# Mutating an antibody Fv against a Capnocytophaga virulence factor

The surface this antibody covers on its target, a virulence factor from Capnocytophaga, is mostly helical, with a small contribution from loops. It mixes nonpolar side chains with polar and charged ones, so both shape and chemistry matter.

The target sequence, which may be one domain of the protein: MYAILFDIEPSVAEQNCGVPYNQVSDKITELLQGYDFVQEQEGVYFSKTASKQETINAIEALSQKDWFLLSVKKVQTFKIENWNDFTPQIDKKMQEVVFQISR

The starting Fv: VH: QVQLVQSGAEVKKPGSSVKVSCKASGGTFSNAVFNWVRQAPGQGLEWMGGIIPLLDTANYAQKFQGRVTITADKSTSTAYMELSSLRSEDTAVYYCARREIFPEDDYDRLDVWGQGTTVTVSS VL: QSVLTQPPSASGTPGQRVTISCSGSSSILVVVPINWYQQLPGTAPKLLIYDNNKRPSGVPDRFSGSKSGTSASLAISGLQSEDEADYYCAARIGIEGIWVFGGGIKLTVL

Folding the sequences together gives this model.
Amino acid sequence: MYAILFDIEPSVAEQNCGVPYNQVSDKITELLQGYDFVQEQEGVYFSKTASKQETINAIEALSQKDWFLLSVKKVQTFKIENWNDFTPQIDKKMQEVVFQISR
Amino acid sequence: QVQLVQSGAEVKKPGSSVKVSCKASGGTFSNAVFNWVRQAPGQGLEWMGGIIPLLDTANYAQKFQGRVTITADKSTSTAYMELSSLRSEDTAVYYCARREIFPEDDYDRLDVWGQGTTVTVSS
Amino acid sequence: QSVLTQPPSASGTPGQRVTISCSGSSSILVVVPINWYQQLPGTAPKLLIYDNNKRPSGVPDRFSGSKSGTSASLAISGLQSEDEADYYCAARIGIEGIWVFGGGIKLTVL
Repeated sequence: MYAILFDIEPSVAEQNCGVPYNQVSDKITELLQGYDFVQEQEGVYFSKTASKQETINAIEALSQKDWFLLSVKKVQTFKIENWNDFTPQIDKKMQEVVFQISR
Repeated sequence: QVQLVQSGAEVKKPGSSVKVSCKASGGTFSNAVFNWVRQAPGQGLEWMGGIIPLLDTANYAQKFQGRVTITADKSTSTAYMELSSLRSEDTAVYYCARREIFPEDDYDRLDVWGQGTTVTVSS
Repeated sequence: QSVLTQPPSASGTPGQRVTISCSGSSSILVVVPINWYQQLPGTAPKLLIYDNNKRPSGVPDRFSGSKSGTSASLAISGLQSEDEADYYCAARIGIEGIWVFGGGIKLTVL
């Protein structure tokens, strides 16, 4: 599975584009959805289905957008062998600790 | 109202260079795209290159790579195109054209044009 | 060779509807929006149509654009003598965002 990562400073993007950051962020998300990339968190997009070339094509499509060029500092891509989200496991343990302490 | 006013006509000898200016007024300068398009007598329109002044980043048509330099001066709201090693086939009208960068209006176009600058290259 | 191809000339009479064409490869015409520019004799080009069929403010609705397959068209209804001009199709293409123009078509109003 491939990921695309963006380094965007919201205040710089707002200053350069003259619009609220969420308009820039939403346009990125909308464009990348057309290439089967889904937002995992701010500035991080994954695709379970895109090839290396399709990932490059998505980055090329963004690079054609002048407002994206005004906003972005870095664009990176990674091939991810294994991805795990431990947040549910950590949240469950934290609830157990809080319950035991409040008892 | 955005307006682009270009520098006056020039007559140049082969082998010299020319620098054409394009002064913008009535709109934003830094976060717009400025493009240079030329037209030889009796011929069509030919894109030469463009610049985003805020990024100070220019791109060029492959045909002109190495002979053209496009720059911008944000303090004077003026874009420049310099073409070196002039030949008789560089005789043309040189236009600047502008497009404001705006995420909500993401339709590429050249909506504001300067009046054109005639450059004549003759010995 | 131009990436966008236009016939060199067209003609019509006042009041008629004329259609001006622009063709190119499917990799461009199918996926990339087409603009149209009008150039009156001795003047700078003027944006007439963008995004295939959108008119900027101030352009009369007798000018319309369309695109189908590998061909784009500019239609002018109610042809007037002032419409005698050169007409260019154009697109912004590639990762670098370069502009390409068709060769232009001279429209004569008879």

All structures and binding outcomes here come from computation, and none has been measured. Binder residues carry the label VH or VL, and unlabeled residues belong to the target. Numbering runs sequentially along each chain. Each step mutates the current lead, the best design so far, and is compared with it.

## Step 1: VH L54F

VH Leu54, in CDR-H2, rests against Asn16 and Leu70. With phenylalanine here, predicted binding suffers, and the starting Fv remains the current lead. The variant cannot be placed reliably on the target, so its contacts are unknown. The ring may be too bulky for this spot.

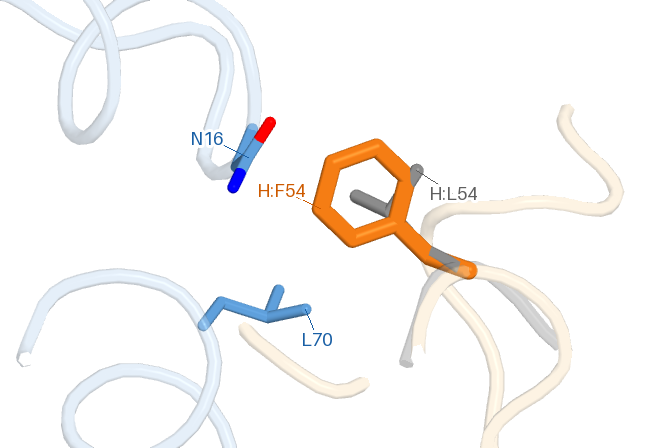
VH L54F overlaid on the earlier pose near Asn16 and Leu70, with the old side chain gray, the new one orange and target residues blue. The close-ups each come from a single predicted structure, whose polar contacts are dashed; a bond that most other predictions lack is treated as absent in the text.

## Step 2: VH D106Y and VL G94N

VH Asp106, in CDR-H3, lies against Lys65, forms a salt bridge with it and hydrogen-bonds to Trp67. The backbone of VL Gly94, in CDR-L3, hydrogen-bonds to Gln64. When both mutations are modeled, the complex is destabilized, so neither is kept. No dependable structure emerges. Losing the charge or glycine's flexibility could be responsible.

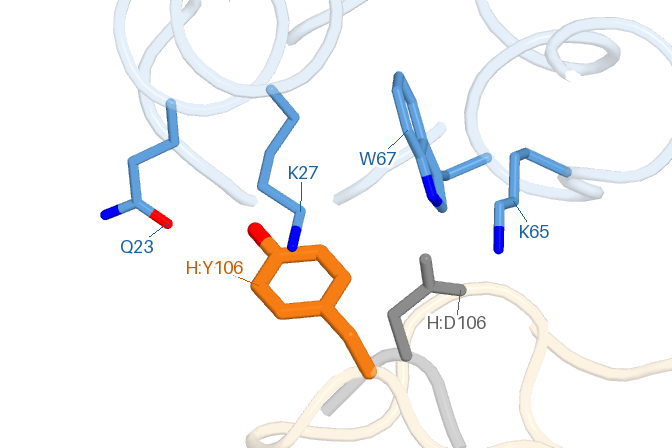
VH D106Y overlaid on the earlier pose, with Gln23, Lys27, Lys65 and Trp67.

## Step 3: VH P103D

VH Pro103, in CDR-H3, sits against Cys17, Val19 and Trp67. If aspartate replaces it, binding is expected to go down, and the mutation is dropped. The new contacts are uncertain, but a carboxylate probably pays to shed its water among these nonpolar neighbors.

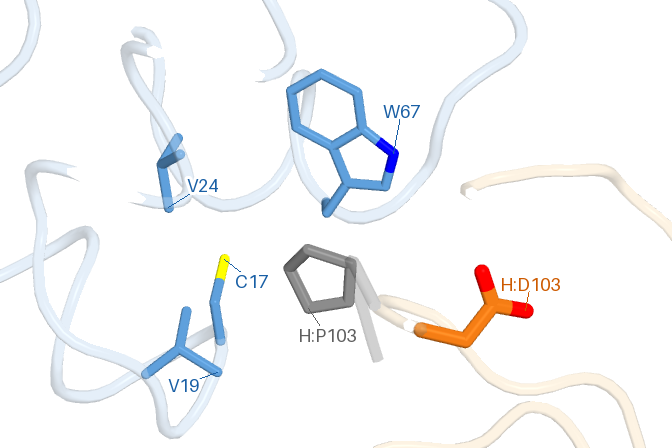
VH P103D beside Cys17, Val19, Val24 and Trp67.

## Step 4: VH N31H

VH Asn31, in CDR-H1, hydrogen-bonds to the backbone of Asn16. With histidine, computed binding suffers, so asparagine stays. The variant's position is unresolved, though a larger ring may be unable to reproduce the amide's bonding geometry.

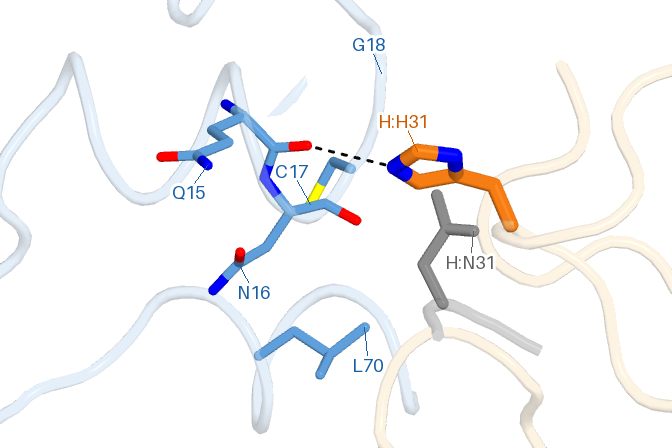
VH N31H near Asn16, Cys17 and Leu70.

## Step 5: VH L55I

VH Leu55, in CDR-H2, makes nonpolar contact with Leu69 and Leu70. When isoleucine is modeled, the complex is destabilized, and the current lead stands. There is no trustworthy pose to inspect. Isoleucine matches leucine in size but branches nearer the backbone, which may spoil the fit.

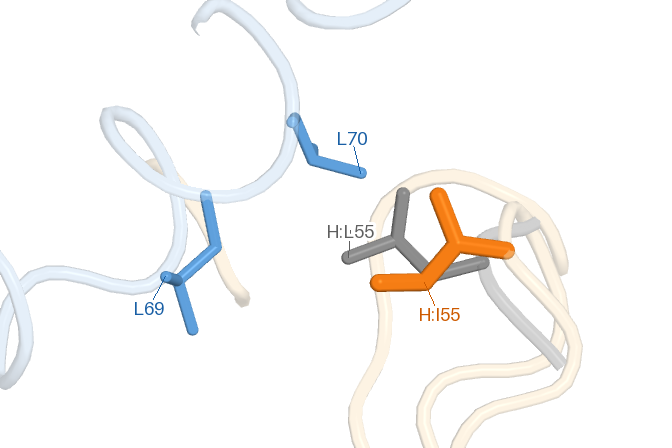
VH L55I overlaid on the earlier pose, with Leu69 and Leu70.

## Step 6: VH L55G

This mutation removes the VH Leu55 side chain that meets Leu69 and Leu70. If it is applied, binding is predicted to fall, so leucine is retained. The geometry is again uncertain. Together, the two substitutions suggest that this position needs both nonpolar bulk and a particular shape.

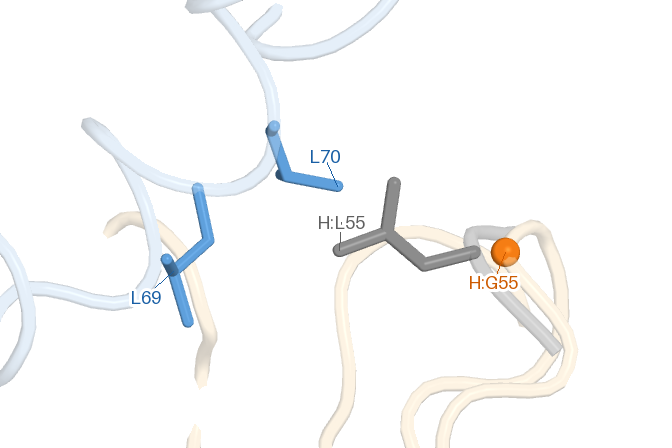
VH L55G superposed on the earlier pose beside Leu69 and Leu70.

## Step 7: VH N31V and VH E104T

VH Asn31 bonds to the Asn16 backbone, while VH Glu104, in CDR-H3, leans on Gln23. For this pair, predicted binding suffers, and both mutations are set aside. No clear binding mode results. Valine's side chain cannot hydrogen-bond and threonine has less reach than glutamate, so either could contribute.

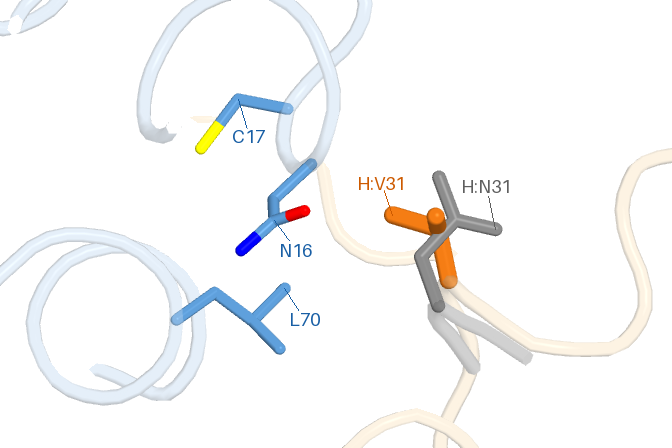
VH N31V near Asn16, Cys17 and Leu70.

## Step 8: VH D106I

VH Asp106, the partner of Lys65 and Trp67, now changes alone. When isoleucine is modeled, the complex is less stable, so aspartate stays. Although the new contacts cannot be read, a hydrocarbon side chain can supply neither the salt bridge nor the hydrogen bond, which likely explains the loss.

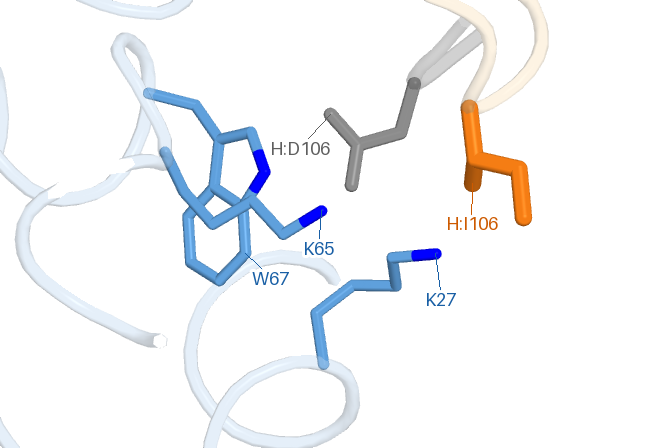
VH D106I overlaid on the earlier pose, with Lys27, Lys65 and Trp67.

## Step 9: VH I52L

VH Ile52, in CDR-H2, lies against Asp66. If leucine takes its place, binding is expected to go down, and the mutation is discarded. The variant has no well-defined placement. Moving the branch point may disturb local packing.

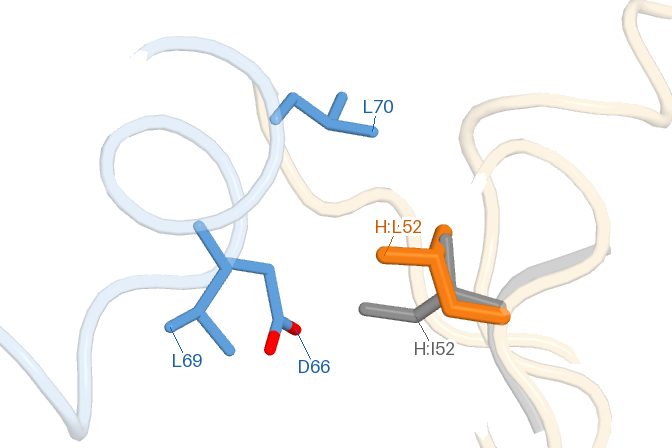
VH I52L superposed on the earlier pose near Asp66, Leu69 and Leu70.

## Step 10: VH P103G and VL G94L

VH Pro103 touches Cys17, Val19 and Trp67, and VL Gly94 bonds through its backbone to Gln64. With both replaced, computed binding suffers, and the current lead is unchanged. The structure is uncertain. Glycine may loosen CDR-H3 and sacrifice nonpolar contact, or leucine may crowd CDR-L3.

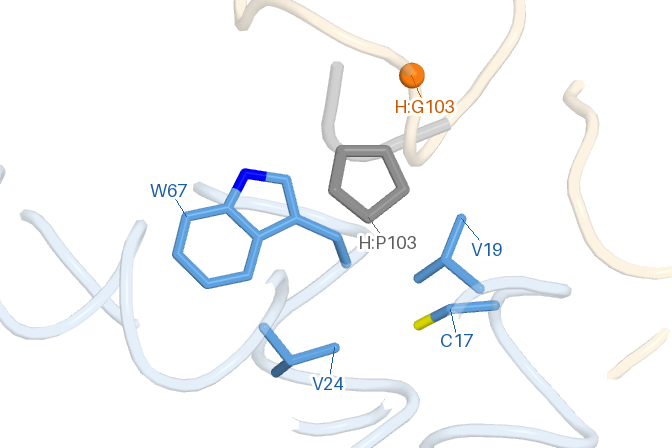
VH P103G beside Cys17, Val19, Val24 and Trp67.

## Step 11: VL R92P

VL Arg92, in CDR-L3, forms a salt bridge with Asp66. When proline is modeled, the complex is destabilized, so arginine remains. No reliable pose is available, but proline removes the positive charge and restricts the backbone, either of which could matter.

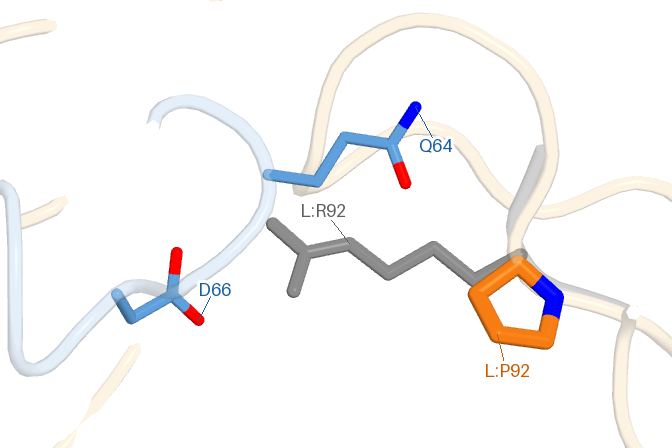
VL R92P overlaid on the earlier pose, with Gln64 and Asp66.

## Step 12: VH I52V

This mutation trims a carbon from VH Ile52, which contacts Asp66. If it is applied, predicted binding goes down, and isoleucine is kept. The new contacts are unresolved. Since leucine also fares worse, both size and branching may count here.

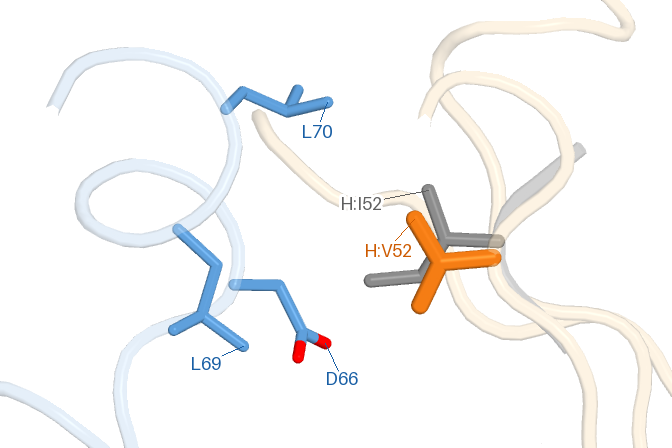
VH I52V superposed on the earlier pose near Asp66, Leu69 and Leu70.

## Step 13: VH P103F

An aromatic side chain replaces VH Pro103 beside Cys17, Val19 and Trp67. With this mutation, predicted binding improves greatly, and the variant becomes the current lead.

VH Phe103 keeps those neighbors and also reaches Gln23, Val24 and Lys27, while its backbone hydrogen-bonds to Lys27. Elsewhere, VH Asp106 settles against Trp67, the VL Ile95 backbone bonds to Ser63, and VH Ile52 loses contact with Asp66. The ring probably fills a largely nonpolar pocket that proline only partly occupies.

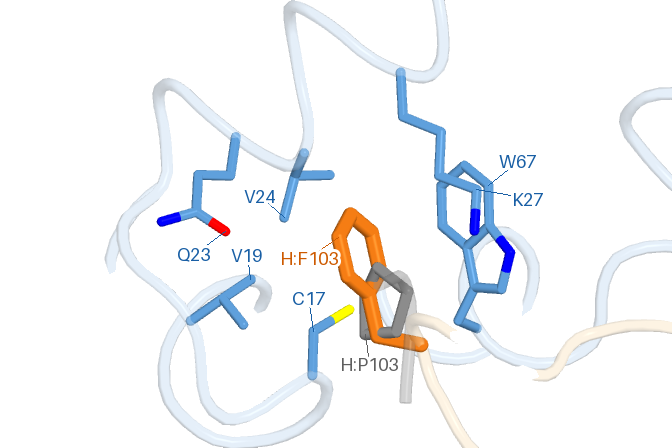
VH P103F among Cys17, Val19, Gln23, Val24, Lys27 and Trp67.

## Step 14: VH I101T and VH F103Y

VH Ile101, in CDR-H3, touches Asp66, Trp67 and Leu70, and VH Phe103 occupies the pocket by Val19, Val24 and Trp67. Each mutation introduces a hydroxyl. When they are modeled together, the complex is strongly destabilized, and neither is kept. No dependable structure results. Polarity at nonpolar contacts is a plausible cause, but this step cannot separate the two mutations.

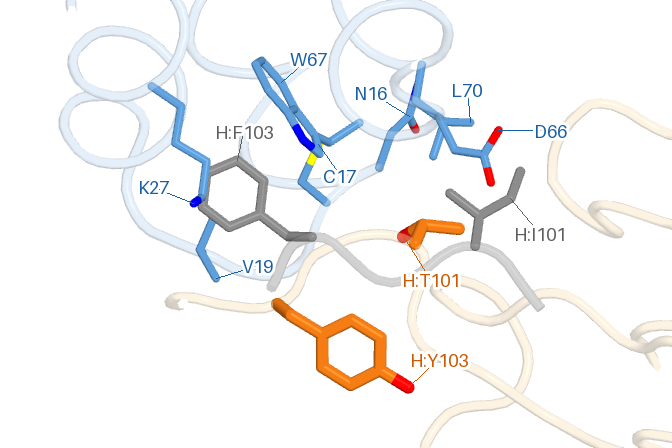
VH F103Y and VH I101T, with Val19, Lys27, Asp66, Trp67 and Leu70.

## Step 15: VH F103Y

Now only VH Phe103 changes, in its pocket by Val19, Val24 and Trp67. If tyrosine is introduced, binding is expected to drop sharply, so phenylalanine stays. The pose is uncertain, but the pocket may offer the hydroxyl neither room nor a bonding partner. Because this mutation suffices for a large predicted loss, the effect of VH I101T remains unknown.

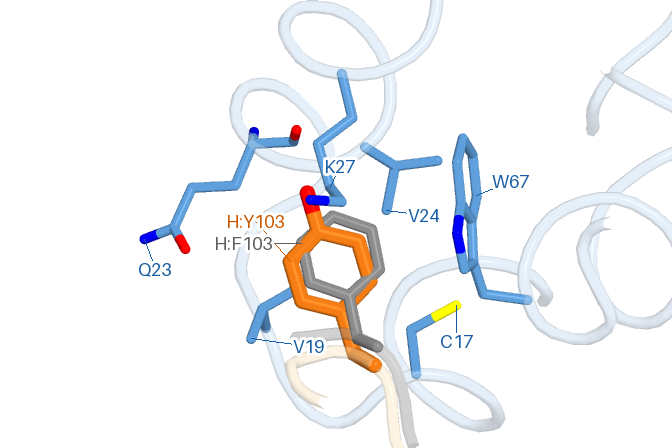
VH F103Y among Cys17, Val19, Gln23, Val24, Lys27 and Trp67.

## Step 16: VL G97N

VL Gly97, in CDR-L3, makes no consistent contact with the target. With asparagine, computed binding improves, and the mutation joins VH P103F in the current lead.

VL Asn97 has no lasting target contact either, but VL Val31 in CDR-L1 now meets Asn57, Glu60 and Ala61. Meanwhile, VH Ile101 parts from Trp67, VH Phe103 parts from Cys17, and VL Gly94 loses its bond to Gln64. The benefit appears indirect, perhaps a change in loop shape that shifts how the Fv sits.

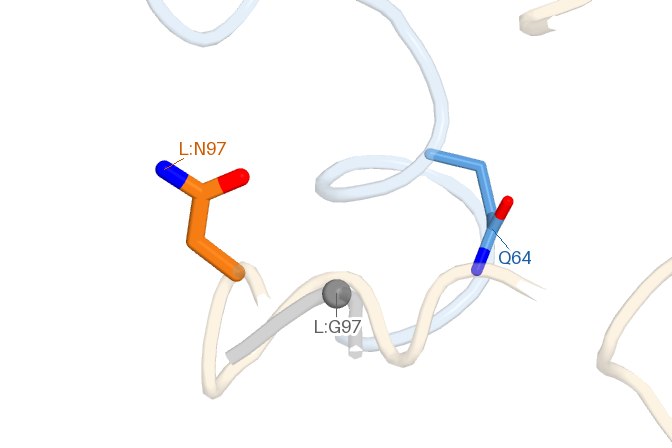
VL G97N shown with Gln64.

## Step 17: VL P33Q

VL Pro33, in CDR-L1, rests on Gln64 in the current lead. When glutamine is modeled, the complex is destabilized, so proline is retained. VL Gln33 only grazes Gln64 and Lys65, and VL Val32 loses contact with Glu60, although VH Phe103 regains Cys17. Proline's rigid ring may help hold CDR-L1 against the target.

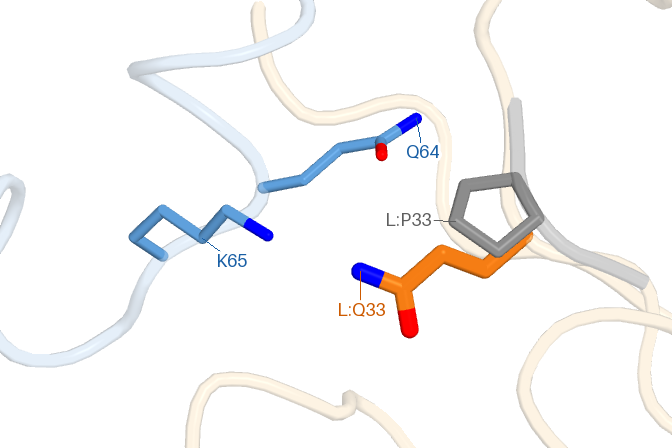
VL P33Q beside Gln64 and Lys65.

## Step 18: VH F102D and VH D108A

In CDR-H3, VH Phe102 has no persistent target contact, while VH Asp108 sits near Asp66, another negative charge. If both mutations are applied, binding is predicted to go up, and both enter the current lead.

VH Asp102 only brushes Trp67, and VH Ala108 lightly touches Gln64. VL Arg92 gives up its packing against Gln64 and a hydrogen bond to the Ser63 backbone. The pair preserves net charge, so the gain may come from moving a carboxylate away from Asp66, but neither mutation is tested alone.

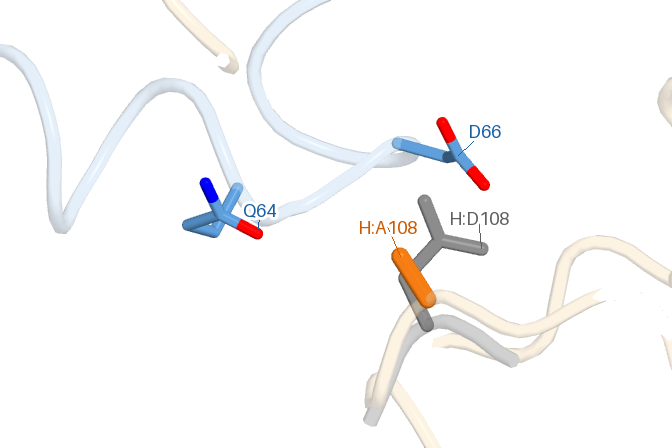
VH D108A near Gln64 and Asp66.

## The resulting Fv and what the target asks of a binder

The best design overall carries VH F102D, VH P103F, VH D108A and VL G97N. It is predicted to bind far better than the starting Fv, and its interface is modeled with confidence.

Its sequence: VH: QVQLVQSGAEVKKPGSSVKVSCKASGGTFSNAVFNWVRQAPGQGLEWMGGIIPLLDTANYAQKFQGRVTITADKSTSTAYMELSSLRSEDTAVYYCARREIDFEDDYARLDVWGQGTTVTVSS VL: QSVLTQPPSASGTPGQRVTISCSGSSSILVVVPINWYQQLPGTAPKLLIYDNNKRPSGVPDRFSGSKSGTSASLAISGLQSEDEADYYCAARIGIENIWVFGGGIKLTVL

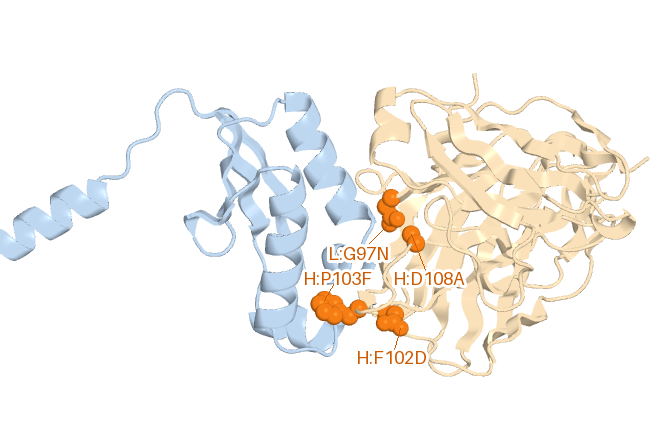
The whole final complex, with the target pale blue, the binder pale orange and side chains that differ from the start as orange spheres.

The predictions favor a nonpolar aromatic ring at VH 103, where phenylalanine contacts Val19, Gln23, Val24, Lys27 and Trp67. They also favor aliphatic side chains around Leu70, supplied by VH Leu54, VH Leu55 and VH Ile101. Complementary charges flank this packing: VH Asp106 pairs with Lys27 and Lys65 and hydrogen-bonds to Trp67, while VL Arg92 pairs with Asp66.

Along the helix from Asn57 to Gln64, the favored design uses the nonpolar side chains of VL Val31, VL Val32, VL Pro33 and VL Ile95, with backbone hydrogen bonds from CDR-L3. Asparagine is preferred to glycine at VL 97, apparently indirectly.

The predictions argue against aspartate or tyrosine at VH 103, removing either charged partner, reshaping the CDR-H2 leucines, and glutamine at VL 33. Negative charge beside Asp66 is probably also best avoided. Substitutions at VH Asn31 and VH Ile52 fare worse in the starting Fv, so these positions deserve caution even though neither is among the final design's main contacts.